A lone arginine stands among the many acidic side chains of the site on acyl carrier protein that this antibody Fv is modelled against. All structures and binding effects described here are predicted by computation, and none is measured in a laboratory.

Target sequence: MSDEIAAKVIKIVAEQLNVDEEEVRPDSSFVDDLGADSLDTVELVMALEEAFGIEIPDEDAEKIQTVQQAIDYIASKLD

Starting Fv: VH: QITLKESGPTLVKPTQTLTLTCTFSGFSMSDDTLEVSWIRQPPGKALEWLASIWGVRYKFYNPSLKSRLTVTKDTSKNQVVLTMTNMDPVDTATYYCARTENRSFAYWGQGTLVTVSS VL: DIQMTQSPSSLSTSVGDRVTITCRASQDIRKYLAWYQQKPGKAPKLLIYDATTLQSGVASRFSGSGSGTDFTFTISSLQPEDVATYFCQQSKGYPETFGQGTKLEIK

Predicted structure:
Amino acid sequence: MSDEIAAKVIKIVAEQLNVDEEEVRPDSSFVDDLGADSLDTVELVMALEEAFGIEIPDEDAEKIQTVQQAIDYIASKLD
Amino acid sequence: QITLKESGPTLVKPTQTLTLTCTFSGFSMSDDTLEVSWIRQPPGKALEWLASIWGVRYKFYNPSLKSRLTVTKDTSKNQVVLTMTNMDPVDTATYYCARTENRSFAYWGQGTLVTVSS
Amino acid sequence: DIQMTQSPSSLSTSVGDRVTITCRASQDIRKYLAWYQQKPGKAPKLLIYDATTLQSGVASRFSGSGSGTDFTFTISSLQPEDVATYFCQQSKGYPETFGQGTKLEIK
């Protein structure tokens, strides 16, 4: 479950932010490390919601700043 | 005090599977944010990163070796296990486990020399 | 893969001298560079992370500078206990890669 979630999140992040999958680490910050701007982060959250069939309220989305935080959040929602 | 220790065989024959265990003490391995890595150093050569595990399930492997590597974590035993298949004499090295802080290997085990020979 | 080219490969100098070691990345790694000290038969010891940040418990004579592709490690006044091999390491992306090392000796 978590490995599958992690792989899918990495792929989505790489695609949305136009970076290589190898450069996407669990501790990568979307803004600081992967170059996301505010539009990128909104689009990334929407892509994650669609890919996993979940809703991410704005207040939770604000707390999701790293790849690991996204993985952990989605894992908690799918359990 | 945080410590790491590698254990496993020191001599293996070509084609055999190597299994190494990294045992932690001084903290619990149940933290999802803890990264443990395996790094090796052939005699007189540079360090080579092999694999990392984040939490229990999130795993990364060196692409040049990934078909031969498996890393797992047992949080109840504070252990991380590396398995490397089809060993060859070129795999002779000191094998380290390490814990990451701030994207860097802040804590290292003492290392274990693994010799691969007929 | 990001290649780390380290120079010089060896260095022999005197106690009290300033030591400078350089490391070049094959692509922009921003600040994600660490420096390690390794003595014979021992595991590496982390000295500096994020290019410039001194690890806790490490002597202040060690320092790092640079960002992007060019990085410098400095020992301000060499001490006898600093005889070792020094490595840089990038952690911008997997696989994490290391320089070949600089062997430091005292004349």

Numbering is sequential along each chain. HC and LC mark the antibody's heavy and light chains, and residues without either label belong to the target.

In the starting model, Arg25 forms salt bridges with HC Glu35 and LC Glu96 and lies against LC Tyr94. Aromatic residues of CDR-H2 cover Pro26 and a neighbouring helix, while the light chain meets Glu23, Asp32 and Asp33. Each round tests a swap against the incumbent, the best design so far.

## Round 1: HC position 54

Swapping HC Trp54 to Asn is expected to hurt. The tryptophan, in CDR-H2, rests on Pro26 and Asp27, whereas the variant cannot be placed reliably on the target. A small amide probably cannot replace the broad ring over this loop.

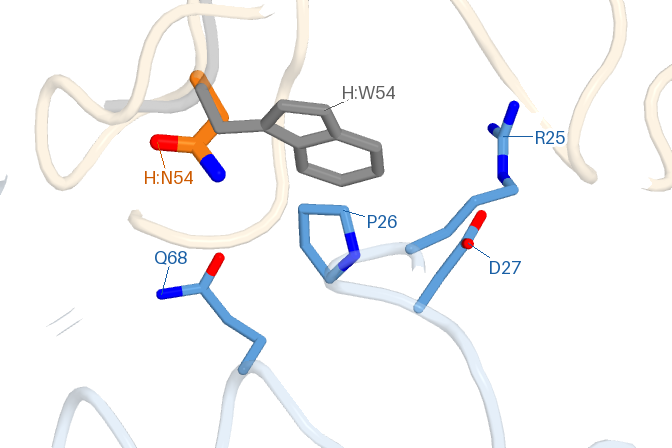
HC Trp54 to Asn, overlaid on the earlier pose, with the old side chain gray, the new one orange, and target Arg25, Pro26 and Asp27 blue. The close-ups each come from a single predicted structure, whose polar contacts are dashed; the text goes by what most predictions agree on, which may be fewer bonds.

## Round 2: HC position 58

HC Tyr58 to Phe is also expected to hurt. This CDR-H2 tyrosine covers the hydrophobic helix residues Ala6, Ile10 and Ile71, and the variant yields no dependable pose. Phenylalanine keeps the ring, so those contacts do not explain why the hydroxyl matters.

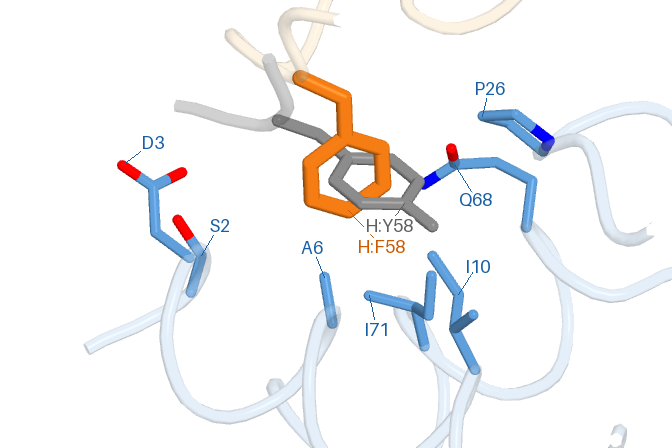
HC Tyr58 to Phe, with target Ala6, Ile10 and Ile71.

## Round 3: HC position 54

Changing HC Trp54 to Tyr is expected to hurt, leaving the starting design as incumbent. The variant's placement is too uncertain to show whether it still covers Pro26 and Asp27. Aromatic character alone appears insufficient here.

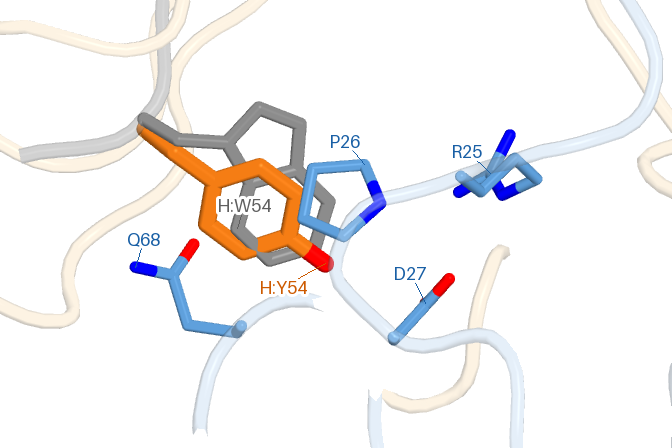
HC Trp54 to Tyr, overlaid on the earlier pose, with target Arg25, Pro26 and Asp27.

## Round 4: LC position 93

LC Gly93 to Lys is expected to help greatly, and the variant becomes the incumbent. Glycine, in CDR-L3, only grazes Glu22. Lysine lies along Asp20, Glu22 and Glu23 and forms a salt bridge with Asp20. Its length and positive charge plausibly both suit this acidic patch.

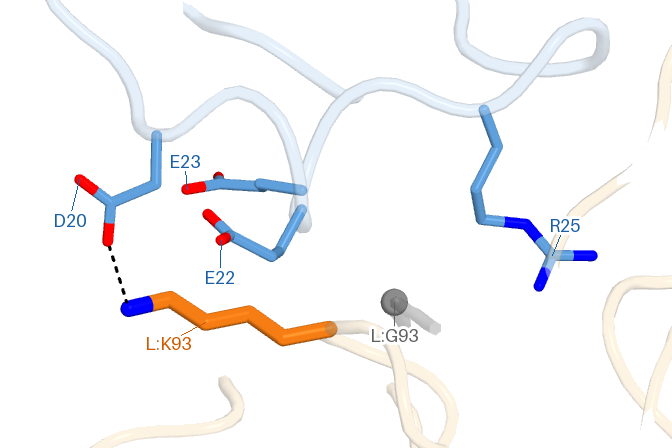
LC Gly93 to Lys, with target Asp20, Glu22 and Glu23.

## Round 5: HC position 60

Swapping HC Phe60 to Tyr is expected to help substantially and is carried forward. The CDR-H2 ring stays on Pro26 and leaves Ile10, while a hydrogen bond forms to the Val24 backbone. The added hydroxyl likely anchors the ring against the loop.

Elsewhere, HC Val56 gains contact with Ala6, and LC Tyr94 meets Glu22 and hydrogen-bonds to Arg25. HC Arg57 no longer rests on Ser2.

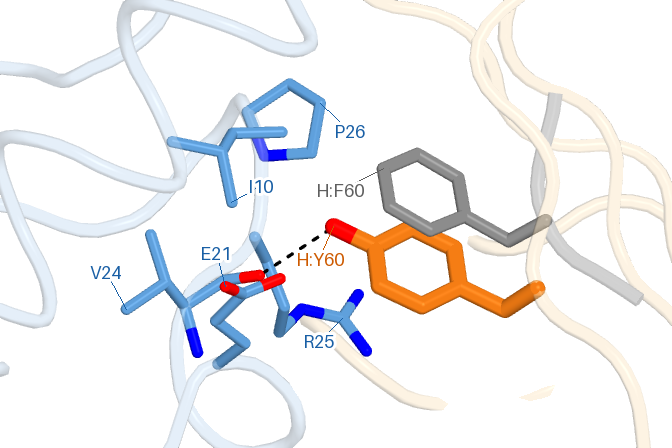
HC Phe60 to Tyr, with target Ile10, Val24 and Pro26.

## Round 6: HC position 57

HC Arg57 to Asn is expected to help, so it joins the incumbent. The arginine, in CDR-H2, makes only glancing contact with Asp3 despite their opposite charges, whereas asparagine settles against it. A compact polar side chain seems to fit this end of the helix better.

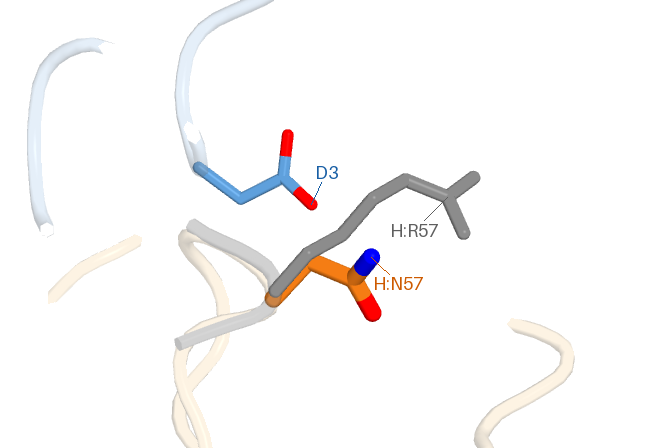
HC Arg57 to Asn, with target Asp3.

## Round 7: HC position 54

Changing HC Trp54 to Gln is expected to hurt severely. Tryptophan now spans Arg25, Pro26 and Asp27, but glutamine reaches only Pro26. HC Asp32 also loses Gln68 and HC Val56 loses Ser2, and a new hydrogen bond from the LC Ser91 backbone to Arg25 does not compensate. Together with asparagine and tyrosine, glutamine suggests that this position needs the indole's full surface.

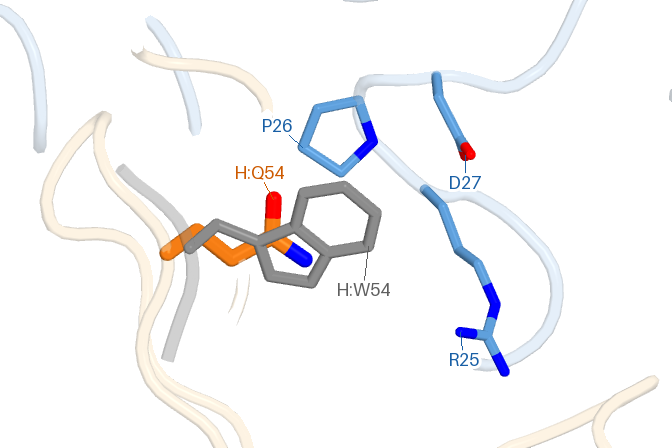
HC Trp54 to Gln, with target Arg25, Pro26 and Asp27.

## Round 8: LC position 93

The swap of LC Lys93 to Tyr is expected to hurt. Tyrosine keeps contact with Glu23 but gives up the Asp20 salt bridge. Next door, LC Lys92 loses its packing and salt bridge with Glu23, and LC Tyr94 its packing against Glu22. Bulk without charge appears to serve this patch less well.

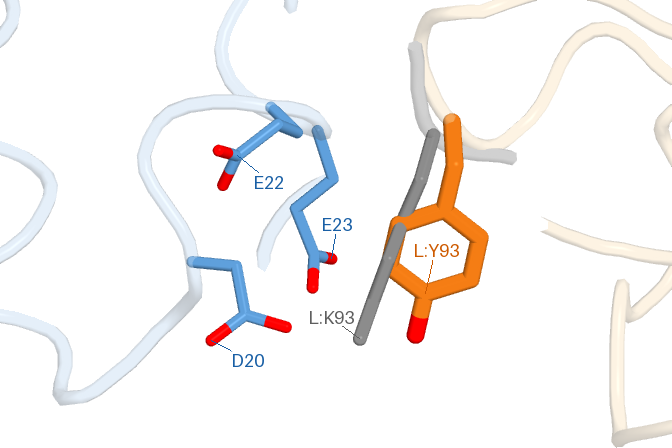
LC Lys93 to Tyr, with target Asp20, Glu22 and Glu23.

## Round 9: LC position 30

LC Arg30 to Lys is expected to make little difference, and the incumbent stands. The CDR-L1 arginine hydrogen-bonds to the backbones of target Asp32 and Asp33. Lysine keeps only the bond to Asp33, which suggests that the other adds little.

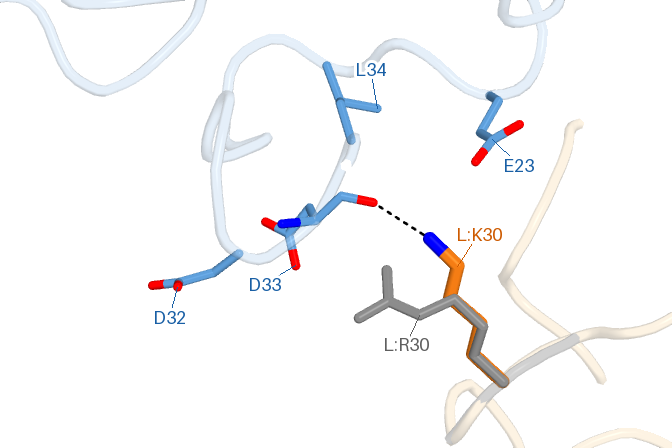
LC Arg30 to Lys, with target Asp32 and Asp33.

## Round 10: LC position 94

Swapping LC Tyr94 to Thr is expected to hurt a great deal. The backbone-to-backbone hydrogen bond between CDR-L3 and Glu22 survives, but the packing against Glu22 and Arg25 disappears, as does the hydrogen bond to Arg25. HC Asp32 and HC Thr33 also lose Gln68, and HC Val56 loses Ser2. Threonine has a hydroxyl but is probably too short to stand in for the ring.

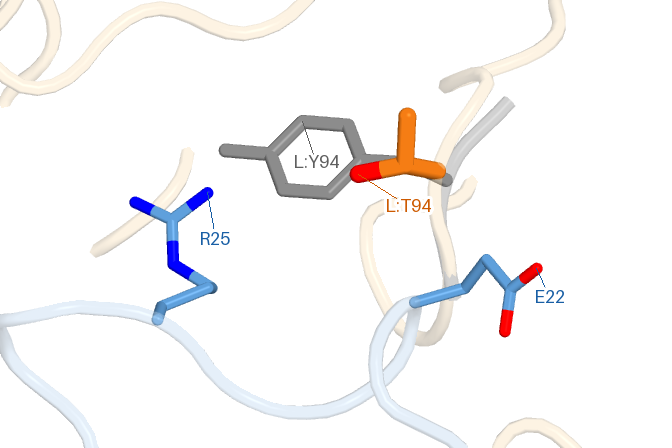
LC Tyr94 to Thr, with target Glu22 and Arg25.

## Round 11: HC position 60

Returning HC Tyr60 to Phe is expected to hurt. Both rings lie on Pro26, but phenylalanine cannot hydrogen-bond to the Val24 backbone. With no other contact changing, the result supports a direct role for the hydroxyl.

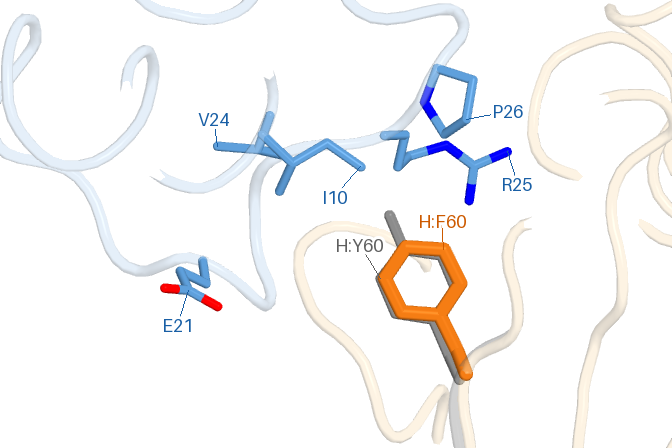
HC Tyr60 to Phe, with target Val24 and Pro26.

## Round 12: LC position 30

LC Arg30 to Trp is expected neither to help nor to hurt, and is not kept. Tryptophan merely brushes target Asp32 and Asp33, forfeiting the backbone hydrogen bonds, and LC Lys92 loses its packing against Glu23. Since lysine and tryptophan are both tolerated, this position probably contributes little.

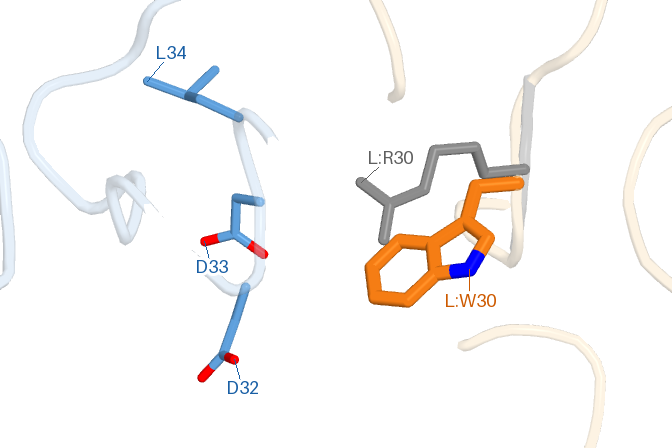
LC Arg30 to Trp, with target Asp32, Asp33 and Leu34.

## Round 13: HC position 57

Changing HC Asn57 to Lys is expected to hurt. Asparagine sits against Asp3, while lysine, like the earlier arginine, scarcely meets it. The two long, basic side chains together imply that fit counts for more than opposite charge here.

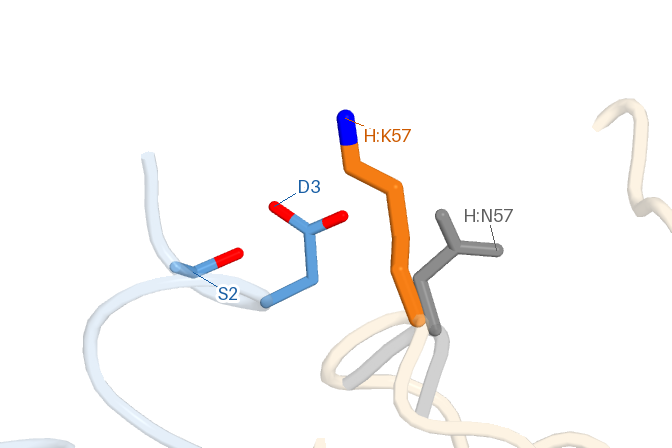
HC Asn57 to Lys, with target Ser2 and Asp3.

## Round 14: HC position 56

For HC Val56 to Asn, no appreciable change is expected, so valine stays. This CDR-H2 residue contacts Ser2, Ala6 and Gln68. Asparagine packs only against Gln68, but hydrogen-bonds to it and, through its own backbone, to Ser2. The polar gains may balance the lost packing.

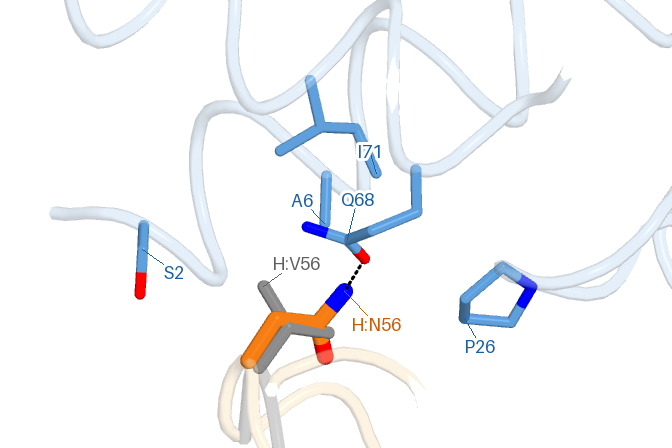
HC Val56 to Asn, with target Ser2, Ala6 and Gln68.

## Round 15: HC position 32

The swap of HC Asp32 to Asn is expected to be about neutral and is not adopted. Both side chains rest on Gln68 from CDR-H1, and asparagine replaces a like-charge approach to Asp72 with a hydrogen bond. The contacts do not explain why this apparently favourable exchange brings no gain.

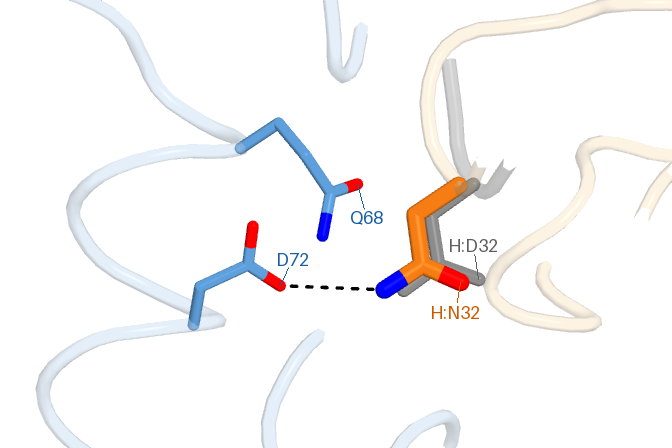
HC Asp32 to Asn, with target Gln68 and Asp72.

## The resulting design

The best design carries LC Gly93 to Lys, HC Phe60 to Tyr and HC Arg57 to Asn, and is predicted to bind far better than the start, with a confidently modelled interface.

Final Fv: VH: QITLKESGPTLVKPTQTLTLTCTFSGFSMSDDTLEVSWIRQPPGKALEWLASIWGVNYKYYNPSLKSRLTVTKDTSKNQVVLTMTNMDPVDTATYYCARTENRSFAYWGQGTLVTVSS VL: DIQMTQSPSSLSTSVGDRVTITCRASQDIRKYLAWYQQKPGKAPKLLIYDATTLQSGVASRFSGSGSGTDFTFTISSLQPEDVATYFCQQSKKYPETFGQGTKLEIK

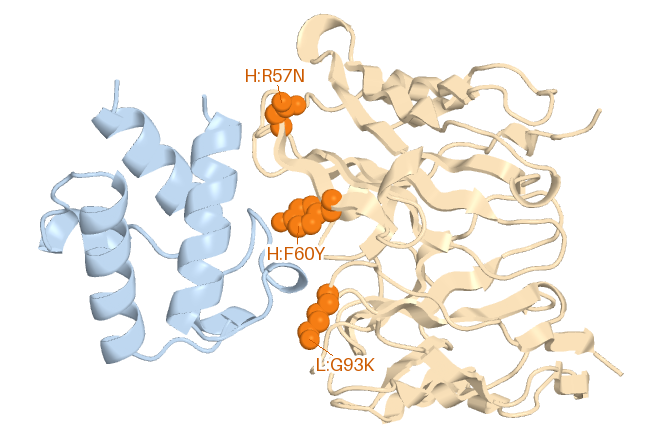
The final complex, with the target pale blue, the binder pale orange and the side chains that differ from the start as orange spheres.

The predictions favor a binder that surrounds the loop at Arg25 and Pro26 with particular aromatics: HC Trp54 for breadth, HC Tyr60 for its hydrogen bond to the Val24 backbone, and LC Tyr94 to cover Glu22 and Arg25. HC Tyr58 is preferred to phenylalanine on the adjacent helix. HC Glu35 and LC Glu96 pair with Arg25, though no swap tests them.

On the acidic patch, the models favor positive charge that reaches a partner, as LC Lys93 does with Asp20 and the untested LC Lys92 with Glu23. Beside Asp3 they prefer the compact, neutral HC Asn57. LC position 30 and HC positions 32 and 56 tolerate the swaps tried. The predictions argue against shrinking the key aromatics, removing the hydroxyl of HC Tyr58 or HC Tyr60, leaving LC position 93 uncharged, or placing a long basic side chain at HC position 57.